Biochemist: The target is the hydrogenase maturation factor HypA from Actinomycetes: MAITQSVVDAVCEHAAGRTVYRVVLEVGALCAVVPDAMDFCFELATEGTVAQGALLDIHTVAARARCRCCDSEFEVAGFILLCPCGSADVEITAGRELRIRSMEVSEQCAPPADAKAMDPR

The starting minibinder is: SLHLLRRIVIKKDMSFEMFLIAEGEYLAIVRIGKSIITGHIKENKIHVVLDNVPKSLERKVRKFVRFLKKYHGGPNPEVTFEVN

Predicted complex (target, then binder):
Amino acid sequence: MAITQSVVDAVCEHAAGRTVYRVVLEVGALCAVVPDAMDFCFELATEGTVAQGALLDIHTVAARARCRCCDSEFEVAGFILLCPCGSADVEITAGRELRIRSMEVSEQCAPPADAKAMDPR
Amino acid sequence: SLHLLRRIVIKKDMSFEMFLIAEGEYLAIVRIGKSIITGHIKENKIHVVLDNVPKSLERKVRKFVRFLKKYHGGPNPEVTFEVN
């Protein structure tokens, strides 16, 4: 499953036929998503959907882990899953999120798309 | 040497890749089915190659060129096209 397509599918499902103006996306730091590339990919994926033209706001969630060796909780630096105590036996507790935090949608469903057939560009 | 910077699967049969070739020189590739849209950024030039790209994808090509210009970051890059 494509990450961008999963987001767009969820957006369209939650919109329930309404036009989408803005999506606030929560992205964990471990998801390896770059905001500039995600904006472009979202723009391509939403073409022809109720979310076409929507603003995408990306809020990053810091990566956090808990060490099973010393039971401390720490923020993960980059993609290195190593506790300050030296143990690699850690559990990710945050930073893998990919979810819609909020959406701004129209109050009514979007008009049927068949009207576009009268403007062939 | 070609260094992968980003690889994103947008949706089924649509993907984006970005590569670093050298300092200030980049290659971006969008694959849509059998169509391939390639952008090469070097100095003040952007060269776009359209391989098997139907007219129905024209809007996506325009969005890709806009992205390349934004990524280039400088004023008024020379944009050239090759259609295959």
């Amino acid at each position: 499953m494509a990450i961008t397509q999963s987001v767009v599918d969820a957006v369209c499902e939650h919109a329930a036929g309404r036009t989408v103006y803005r999506v606030v996306l929560e992205v964990g730091a471990l998801c390896a998503v770059v905001p500039d590339a995600m904006d472009f990919c979202f723009e391509l994926a939403t073409e022809g959907t109720v979310a076409q033209g929507a603003l995408l706001d990306i809020h990053t969630v810091a990566a956090r882990a808990r060490c099973r060796c010393c039971d401390s909780e720490f923020e993960v630096a980059g993609f290195i899953l190593l506790c300050p105590c030296g143990s690699a036996d850690v559990e990710i507790t945050a930073g893998r999120e990919l979810r819609i935090r909020s959406m701004e949608v129209s109050e009514q469903c979007a008009p049927p798309a068949d009207a576009k057939a009268m403007d062939p560009r | 040497s070609l260094h992968l910077l980003r690889r994103i699967v947008i949706k089924k049969d649509m993907s984006f890749e970005m590569f670093l070739i050298a300092e200030g020189e980049y290659l971006a590739i969008v694959r849509i089915g059998k169509s391939i849209i390639t952008g090469h950024i070097k100095e003040n030039k952007i060269h776009v190659v359209l391989d098997n790209v139907p007219k129905s994808l024209e809007r996506k090509v325009r969005k890709f060129v806009r992205f390349l210009k934004k990524y280039h970051g400088g004023p008024n890059p020379e944009v050239t096209f090759e259609v295959n």

Structural biologist: All structures and outcomes here come from computational predictions of the interface, not from measurements.

Biochemist: What does Met14→Val do in the binder's second strand?

Structural biologist: Met14 rests against target Leu44. The variant ranks lower and cannot be placed confidently on HypA. Valine may be too short to reach that leucine.

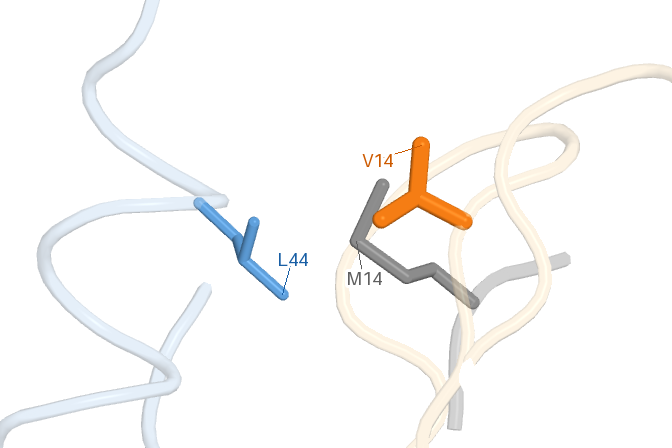
Met14→Val beside target Leu44, with the old side chain gray, the new one orange and target residues blue. Dashes in these pictures mark polar contacts in a single prediction; the text counts only contacts that most of the models share.

Biochemist: And Lys11→Tyr + Val30→His + Lys63→Tyr?

Structural biologist: Lys11 meets target Gln5, Val30 meets target Phe40, and Lys63 contacts target Glu43, Leu44 and Glu47. The step is predicted to be harmful, with no reliable pose. Losing the Lys63 salt bridge could contribute.

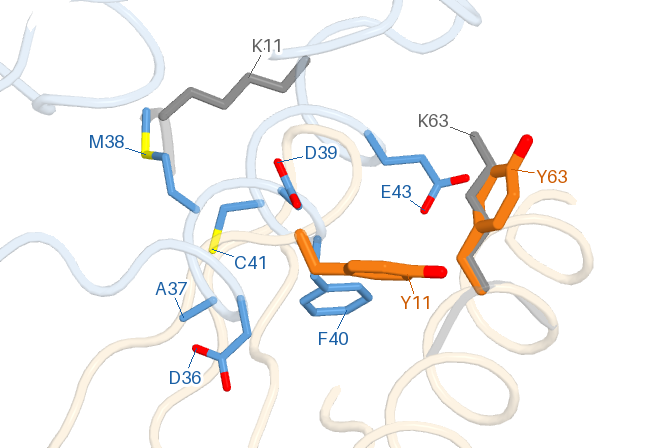
Lys63→Tyr + Lys11→Tyr overlaid on the earlier pose, with target Phe40 and Glu43.

Biochemist: What about Lys11→Leu alone?

Structural biologist: This first-strand lysine lies against target Gln5. Replacing it is expected to hurt. The pose becomes uncertain, so the contacts offer no explanation.

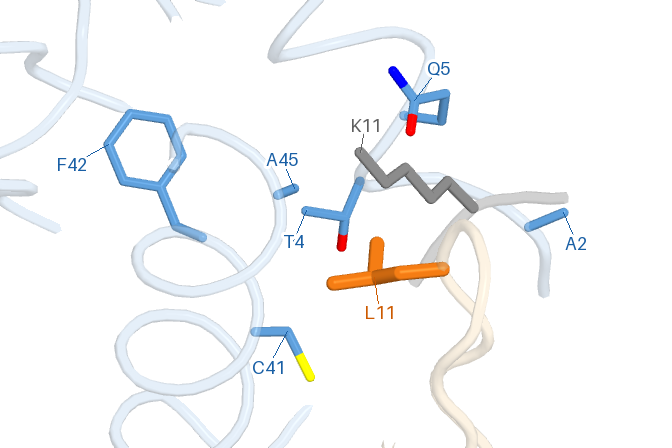
Lys11→Leu near target Gln5.

Biochemist: Ile8→Val + Phe16→Tyr + Lys63→Met + Phe67→Arg?

Structural biologist: Ile8 touches target Ala37 and Cys41, both phenylalanines meet target Phe40, and Lys63 pairs with target Glu47. The rank is about the same, so the baseline stays. Without a confident pose, that says little about each edit.

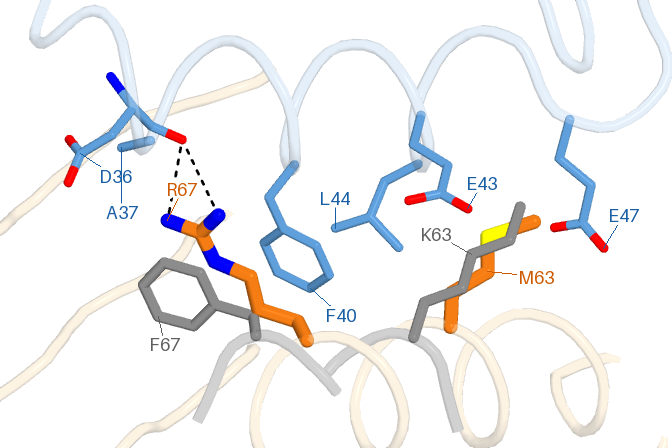
Lys63→Met + Phe67→Arg near target Phe40 and Glu47.

Biochemist: How does Ile10→Tyr + Lys60→Arg + Phe67→Tyr + Tyr71→Lys fare?

Structural biologist: Ile10 sits among target Thr4, Cys41 and Ala45. Along the binder's helix, Lys60 reaches target Leu44 and Glu47, Phe67 meets target Phe40, and Tyr71 grazes target Asp36. The modelled interaction gets weaker, with no dependable placement. Tyrosine may be too bulky at position 10.

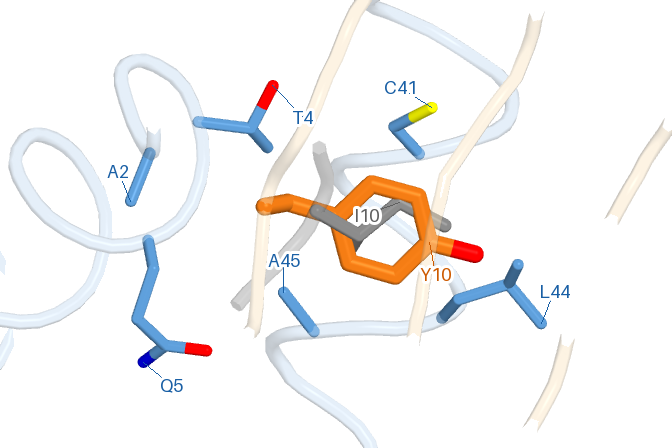
Ile10→Tyr near target Cys41 and Ala45.

Biochemist: And Arg6→Val + Val9→Leu + Arg66→Asn + Lys70→Arg?

Structural biologist: Arg6 and Arg66 form salt bridges with target Asp36 and Glu43, respectively. Val9 touches target Ala2, while Lys70 has no steady partner. This ranks higher and becomes the baseline. Val6 retains the arginine's contact with target Val34, and Leu9 makes a backbone hydrogen bond with target Gln5. Binder Phe67 gains target Asp36 and Ala37, and binder Tyr71 gains target Val34. The added packing may outweigh the lost salt bridges, though no edit is isolated.

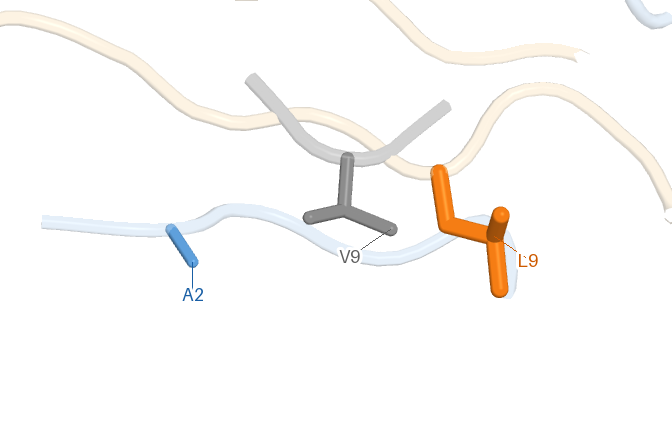
Val9→Leu near target Ala2.

Biochemist: What about Leu4→Phe + Ile10→Gln + Lys60→Leu?

Structural biologist: Leu4 has no stable contact, Ile10 now nestles against target Cys41, Leu44 and Ala45, and Lys60 pairs with target Glu47. The variant ranks far lower and lacks a reliable pose. A polar amide in a nonpolar patch and a lost charge pair are both plausible causes.

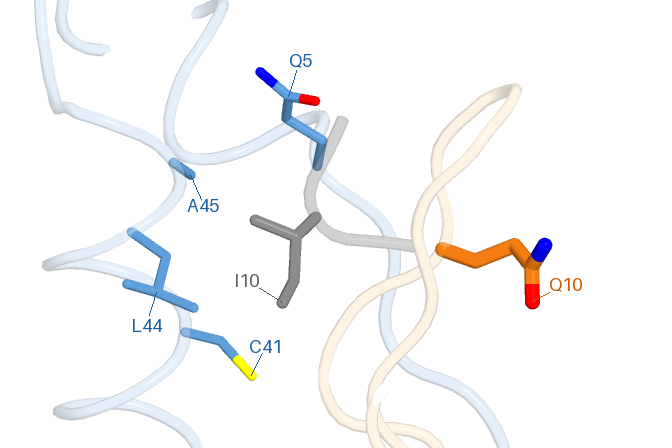
Ile10→Gln overlaid on the earlier pose, near target Cys41, Leu44 and Ala45.

Biochemist: Lys11→Met + Phe16→Met + Phe67→Val?

Structural biologist: Lys11 only brushes HypA, whereas both phenylalanines cover target Ala37 and Phe40. The modelled interaction gets much weaker, and the placement is uncertain. Removing both rings probably strips packing from the target helix.

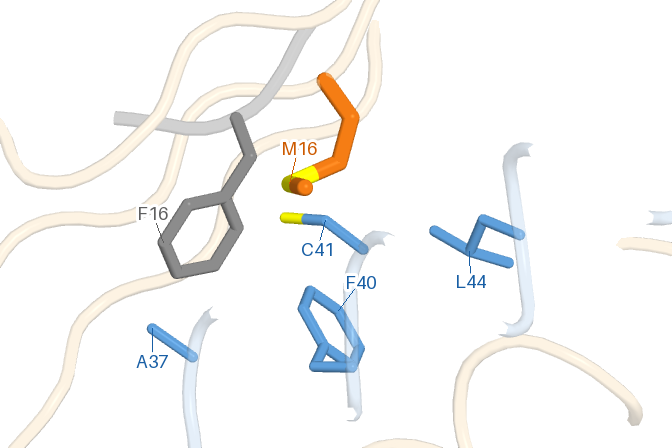
Phe16→Met near target Ala37, Phe40 and Cys41.

Biochemist: What does Val6→Met do alone?

Structural biologist: Val6, in the first strand, touches target Val34. The edit is predicted to be helpful and is carried forward. Met6 spans target Val33, Val34, Ala37 and Met38, suggesting that its longer, flexible side chain fills a hydrophobic patch valine cannot. Binder Met18 also gains target Val34, and binder Lys60 regains target Leu44.

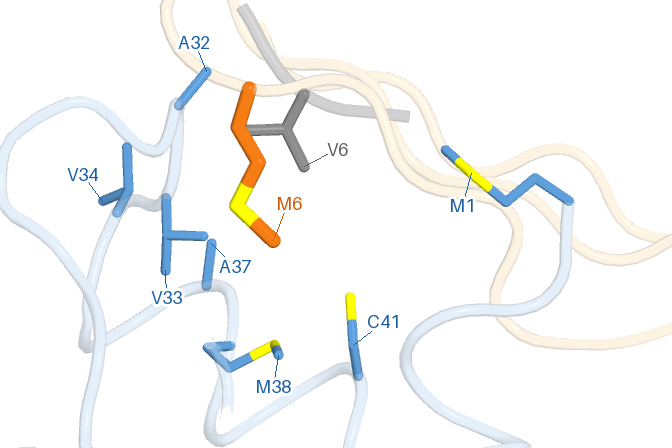
Val6→Met near target Val33, Val34, Ala37 and Met38.

Biochemist: And Ile8→Glu + Leu9→Val + Arg70→Lys?

Structural biologist: Ile8 contacts target Ile3 and Met38, Leu9 lies against target Ala2, and Arg70 grazes target Asp36. The modelled interaction gets stronger, making this the baseline. Glu8 hydrogen-bonds to the backbone of target Ile3 and Thr4, and to that threonine's side chain. Val9 makes a backbone hydrogen bond with target Met1, while Lys70 forms salt bridges with target Asp36 and Asp39. Better polar pairing probably helps, but the edits share the credit.

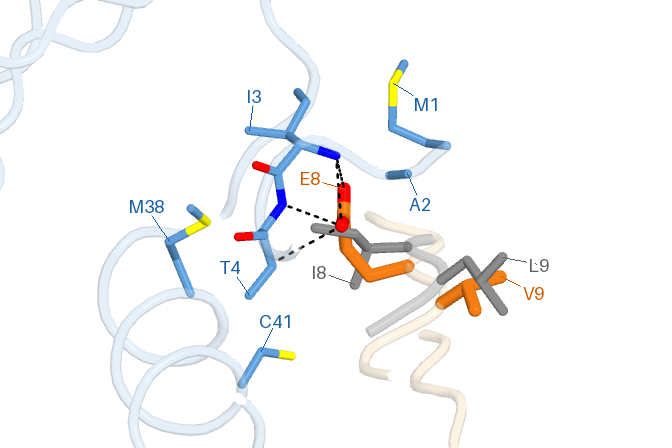
Ile8→Glu + Leu9→Val near target Met1, Ile3 and Thr4.

Biochemist: How about Arg7→Gln + Ser56→Ala + Lys70→Met?

Structural biologist: Arg7 skims target Met1, Ser56 has no steady partner, and Lys70 holds those target aspartates. This step is expected to hurt. Contacts at positions 7 and 56 are unchanged, but neutral Met70 loses both aspartates, which may contribute.

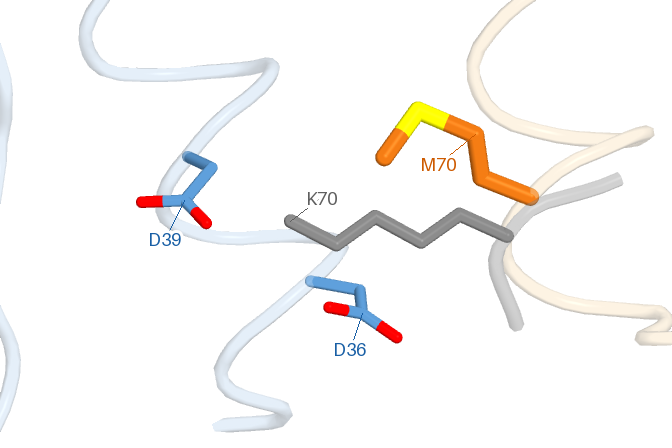
Lys70→Met with target Asp36 and Asp39.

Biochemist: Phe67→Met?

Structural biologist: Phe67 covers target Asp36, Ala37 and Phe40. The edit is predicted to be harmless, though it is not kept. Methionine reaches the same residues, so a ring seems optional here. Binder Lys70 loses its salt bridges too, which cautions against blaming the previous result on those alone.

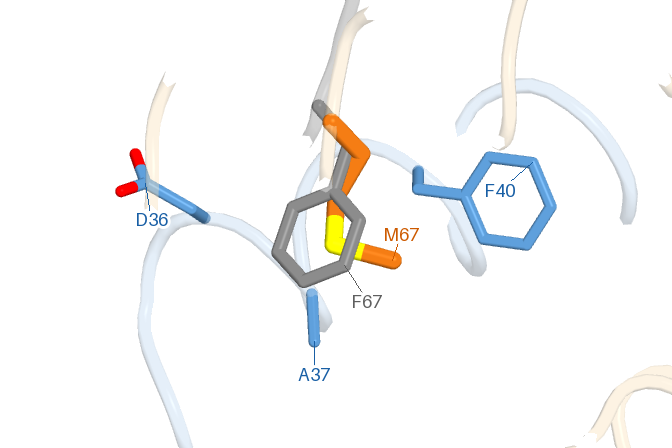
Phe67→Met near target Asp36, Ala37 and Phe40.

Biochemist: What about Glu8→Ile + Ser56→Glu + Lys70→Ser + Gly74→Asp?

Structural biologist: Glu8 bonds to target Ile3 and Thr4, and Lys70 to the target aspartates; the two loop residues have no lasting contacts. This ranks far lower. Ile8 still touches target Ile3 but loses the hydrogen bonds, and Ser70 merely brushes target Asp36. Losing both sets of polar contacts together may explain the drop.

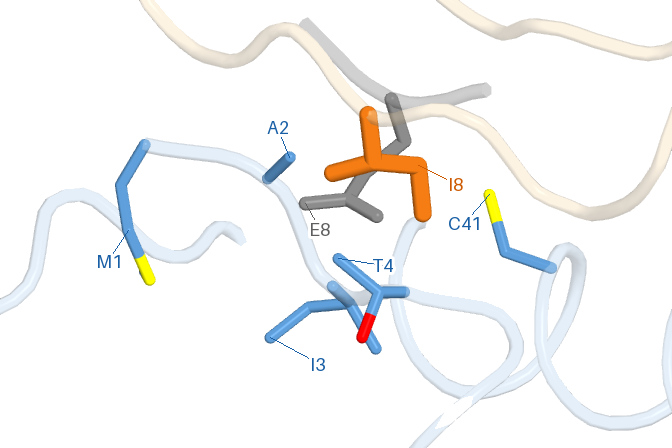
Glu8→Ile near target Ile3 and Thr4.

Biochemist: Ile10→Met + Lys60→Tyr + Phe64→Asp?

Structural biologist: Ile10 and Lys60 both contact target Leu44, among others, and Phe64 leans on target Phe40. The step is predicted to be very harmful, and no trustworthy pose emerges. Putting a charge against that aromatic ring is a likely cost, although the other edits could matter.

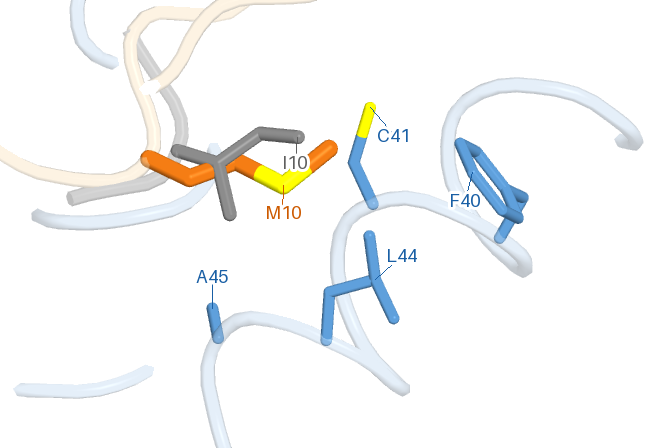
Ile10→Met overlaid on the earlier pose, near target Cys41, Leu44 and Ala45.

Biochemist: And Leu5→Ser + Met14→Ile + Phe16→Ile + Lys60→Leu?

Structural biologist: Leu5 skims the target loop around Val33, Met14 and Lys60 meet target Leu44, and Phe16 covers target Ala37, Phe40 and Cys41. The modelled interaction gets much weaker, leaving the pose unresolved. Branched isoleucines may fit the target helix poorly, and leucine cannot keep the salt bridge to target Glu47.

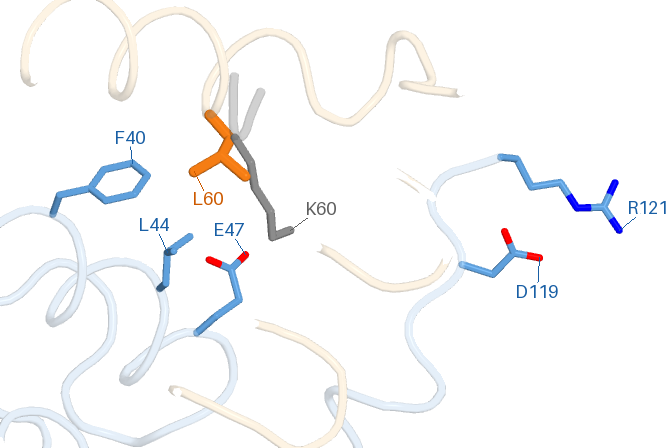
Lys60→Leu near target Leu44 and Glu47.

Biochemist: What happens with Tyr71→Leu?

Structural biologist: Tyr71 rests on target Val34. The rank hardly moves, and the baseline stays. Leu71 only grazes target Asp36, and binder Lys70 loses its hold on that aspartate, so neither original contact seems essential.

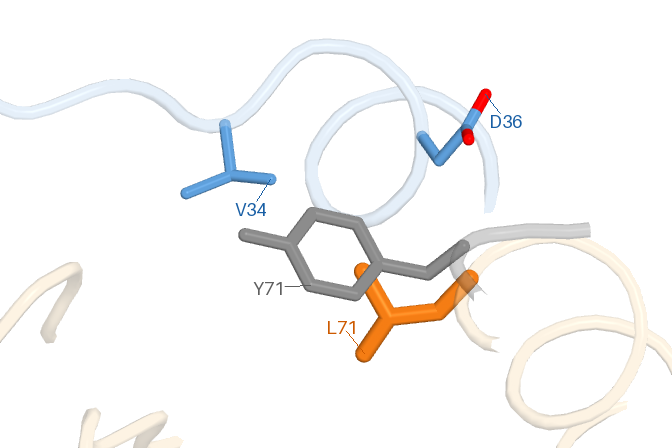
Tyr71→Leu with target Val34 and Asp36.

Biochemist: Glu8→Ile + Met18→Leu + Leu57→Gln + Lys60→Tyr?

Structural biologist: Glu8 bonds to target Ile3 and Thr4, Met18 touches target Val34, Leu57 has no steady partner, and Lys60 contacts target Leu44 and Glu47. The combination ranks lower. Leu18 keeps its contact, Ile8 lies against target Thr4 and Met38 without hydrogen bonds, and Tyr60 replaces the salt bridge with a hydrogen bond. Those polar losses may outweigh gains elsewhere, including a backbone bond from binder Ile10 to target Gln5.

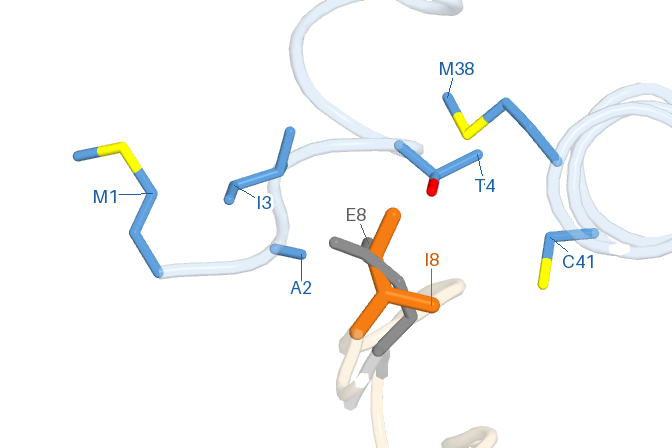
Glu8→Ile near target Ile3, Thr4 and Met38.

Biochemist: How about Arg7→Lys + Val30→Leu + Leu57→Phe?

Structural biologist: Arg7 brushes target Met1, Val30 reaches target Phe40 from the third strand, and Leu57 lacks a stable contact. The step is predicted to be neutral and is not kept. Leu30 adds target Leu44 while binder Lys60 loses it, perhaps an even trade.

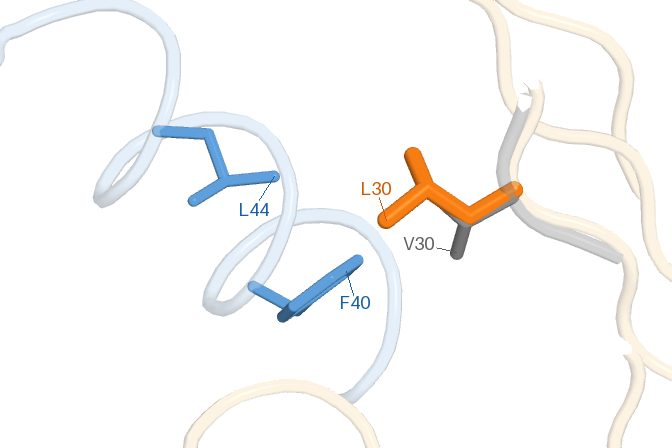
Val30→Leu near target Phe40 and Leu44.

Biochemist: And Met6→Leu + Ile10→Asp + Ile32→Met?

Structural biologist: Met6 fills the patch around target Val34, Ile10 contacts target Cys41, Leu44 and Ala45, and Ile32 has no consistent partner. This is expected to hurt badly, and the binder has no confident placement. Burying aspartate at position 10 is a plausible cause, though it is not isolated.

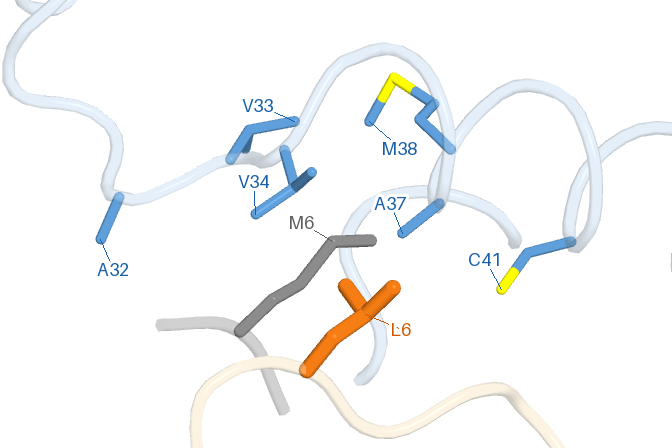
Met6→Leu near target Val33, Val34, Ala37 and Met38.

Biochemist: Which design ranks highest overall?

Structural biologist: The one carrying Arg6→Met + Ile8→Glu + Arg66→Asn, with positions 9 and 70 back at their starting residues. It ranks far above the start and has a confident predicted interface.

Its sequence is: SLHLLMREVIKKDMSFEMFLIAEGEYLAIVRIGKSIITGHIKENKIHVVLDNVPKSLERKVRKFVNFLKKYHGGPNPEVTFEVN

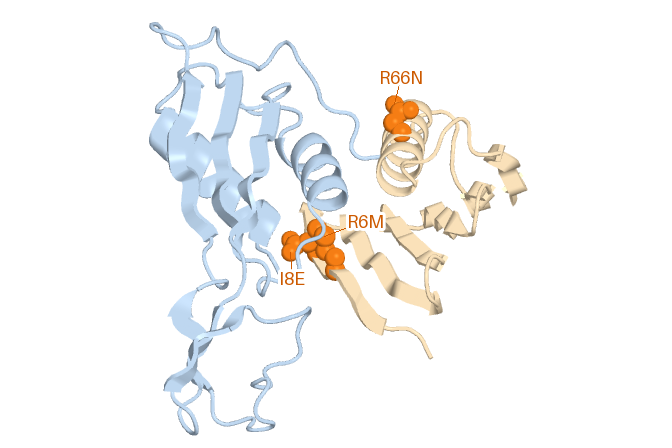
The final complex, with HypA pale blue, the binder pale orange and side chains that differ from the start as orange spheres.

Biochemist: So what does this target want from a binder?

Structural biologist: The predictions favor a hydrophobic center with polar edges. Binder Ile10, Met14, Phe16, Val30, Phe64 and Phe67 cover the target helix around Phe40, Cys41 and Leu44, with methionine also acceptable at 67. A long, flexible methionine at position 6 extends that cover toward target Val33 and Met38, the only gain traced to a single edit.

At the edges, they favor a hydrogen-bond acceptor such as binder Glu8 facing target Ile3 and Thr4, and lysines at 60, 63 and 70 facing HypA's acidic residues, although some salt bridges appear dispensable. They argue against shortening binder Met14 to valine or replacing binder Lys11 with leucine. Less certainly, since the evidence comes from combined edits, they disfavor polar or bulky residues at 10, a charge at 64 and losing the ring at 16.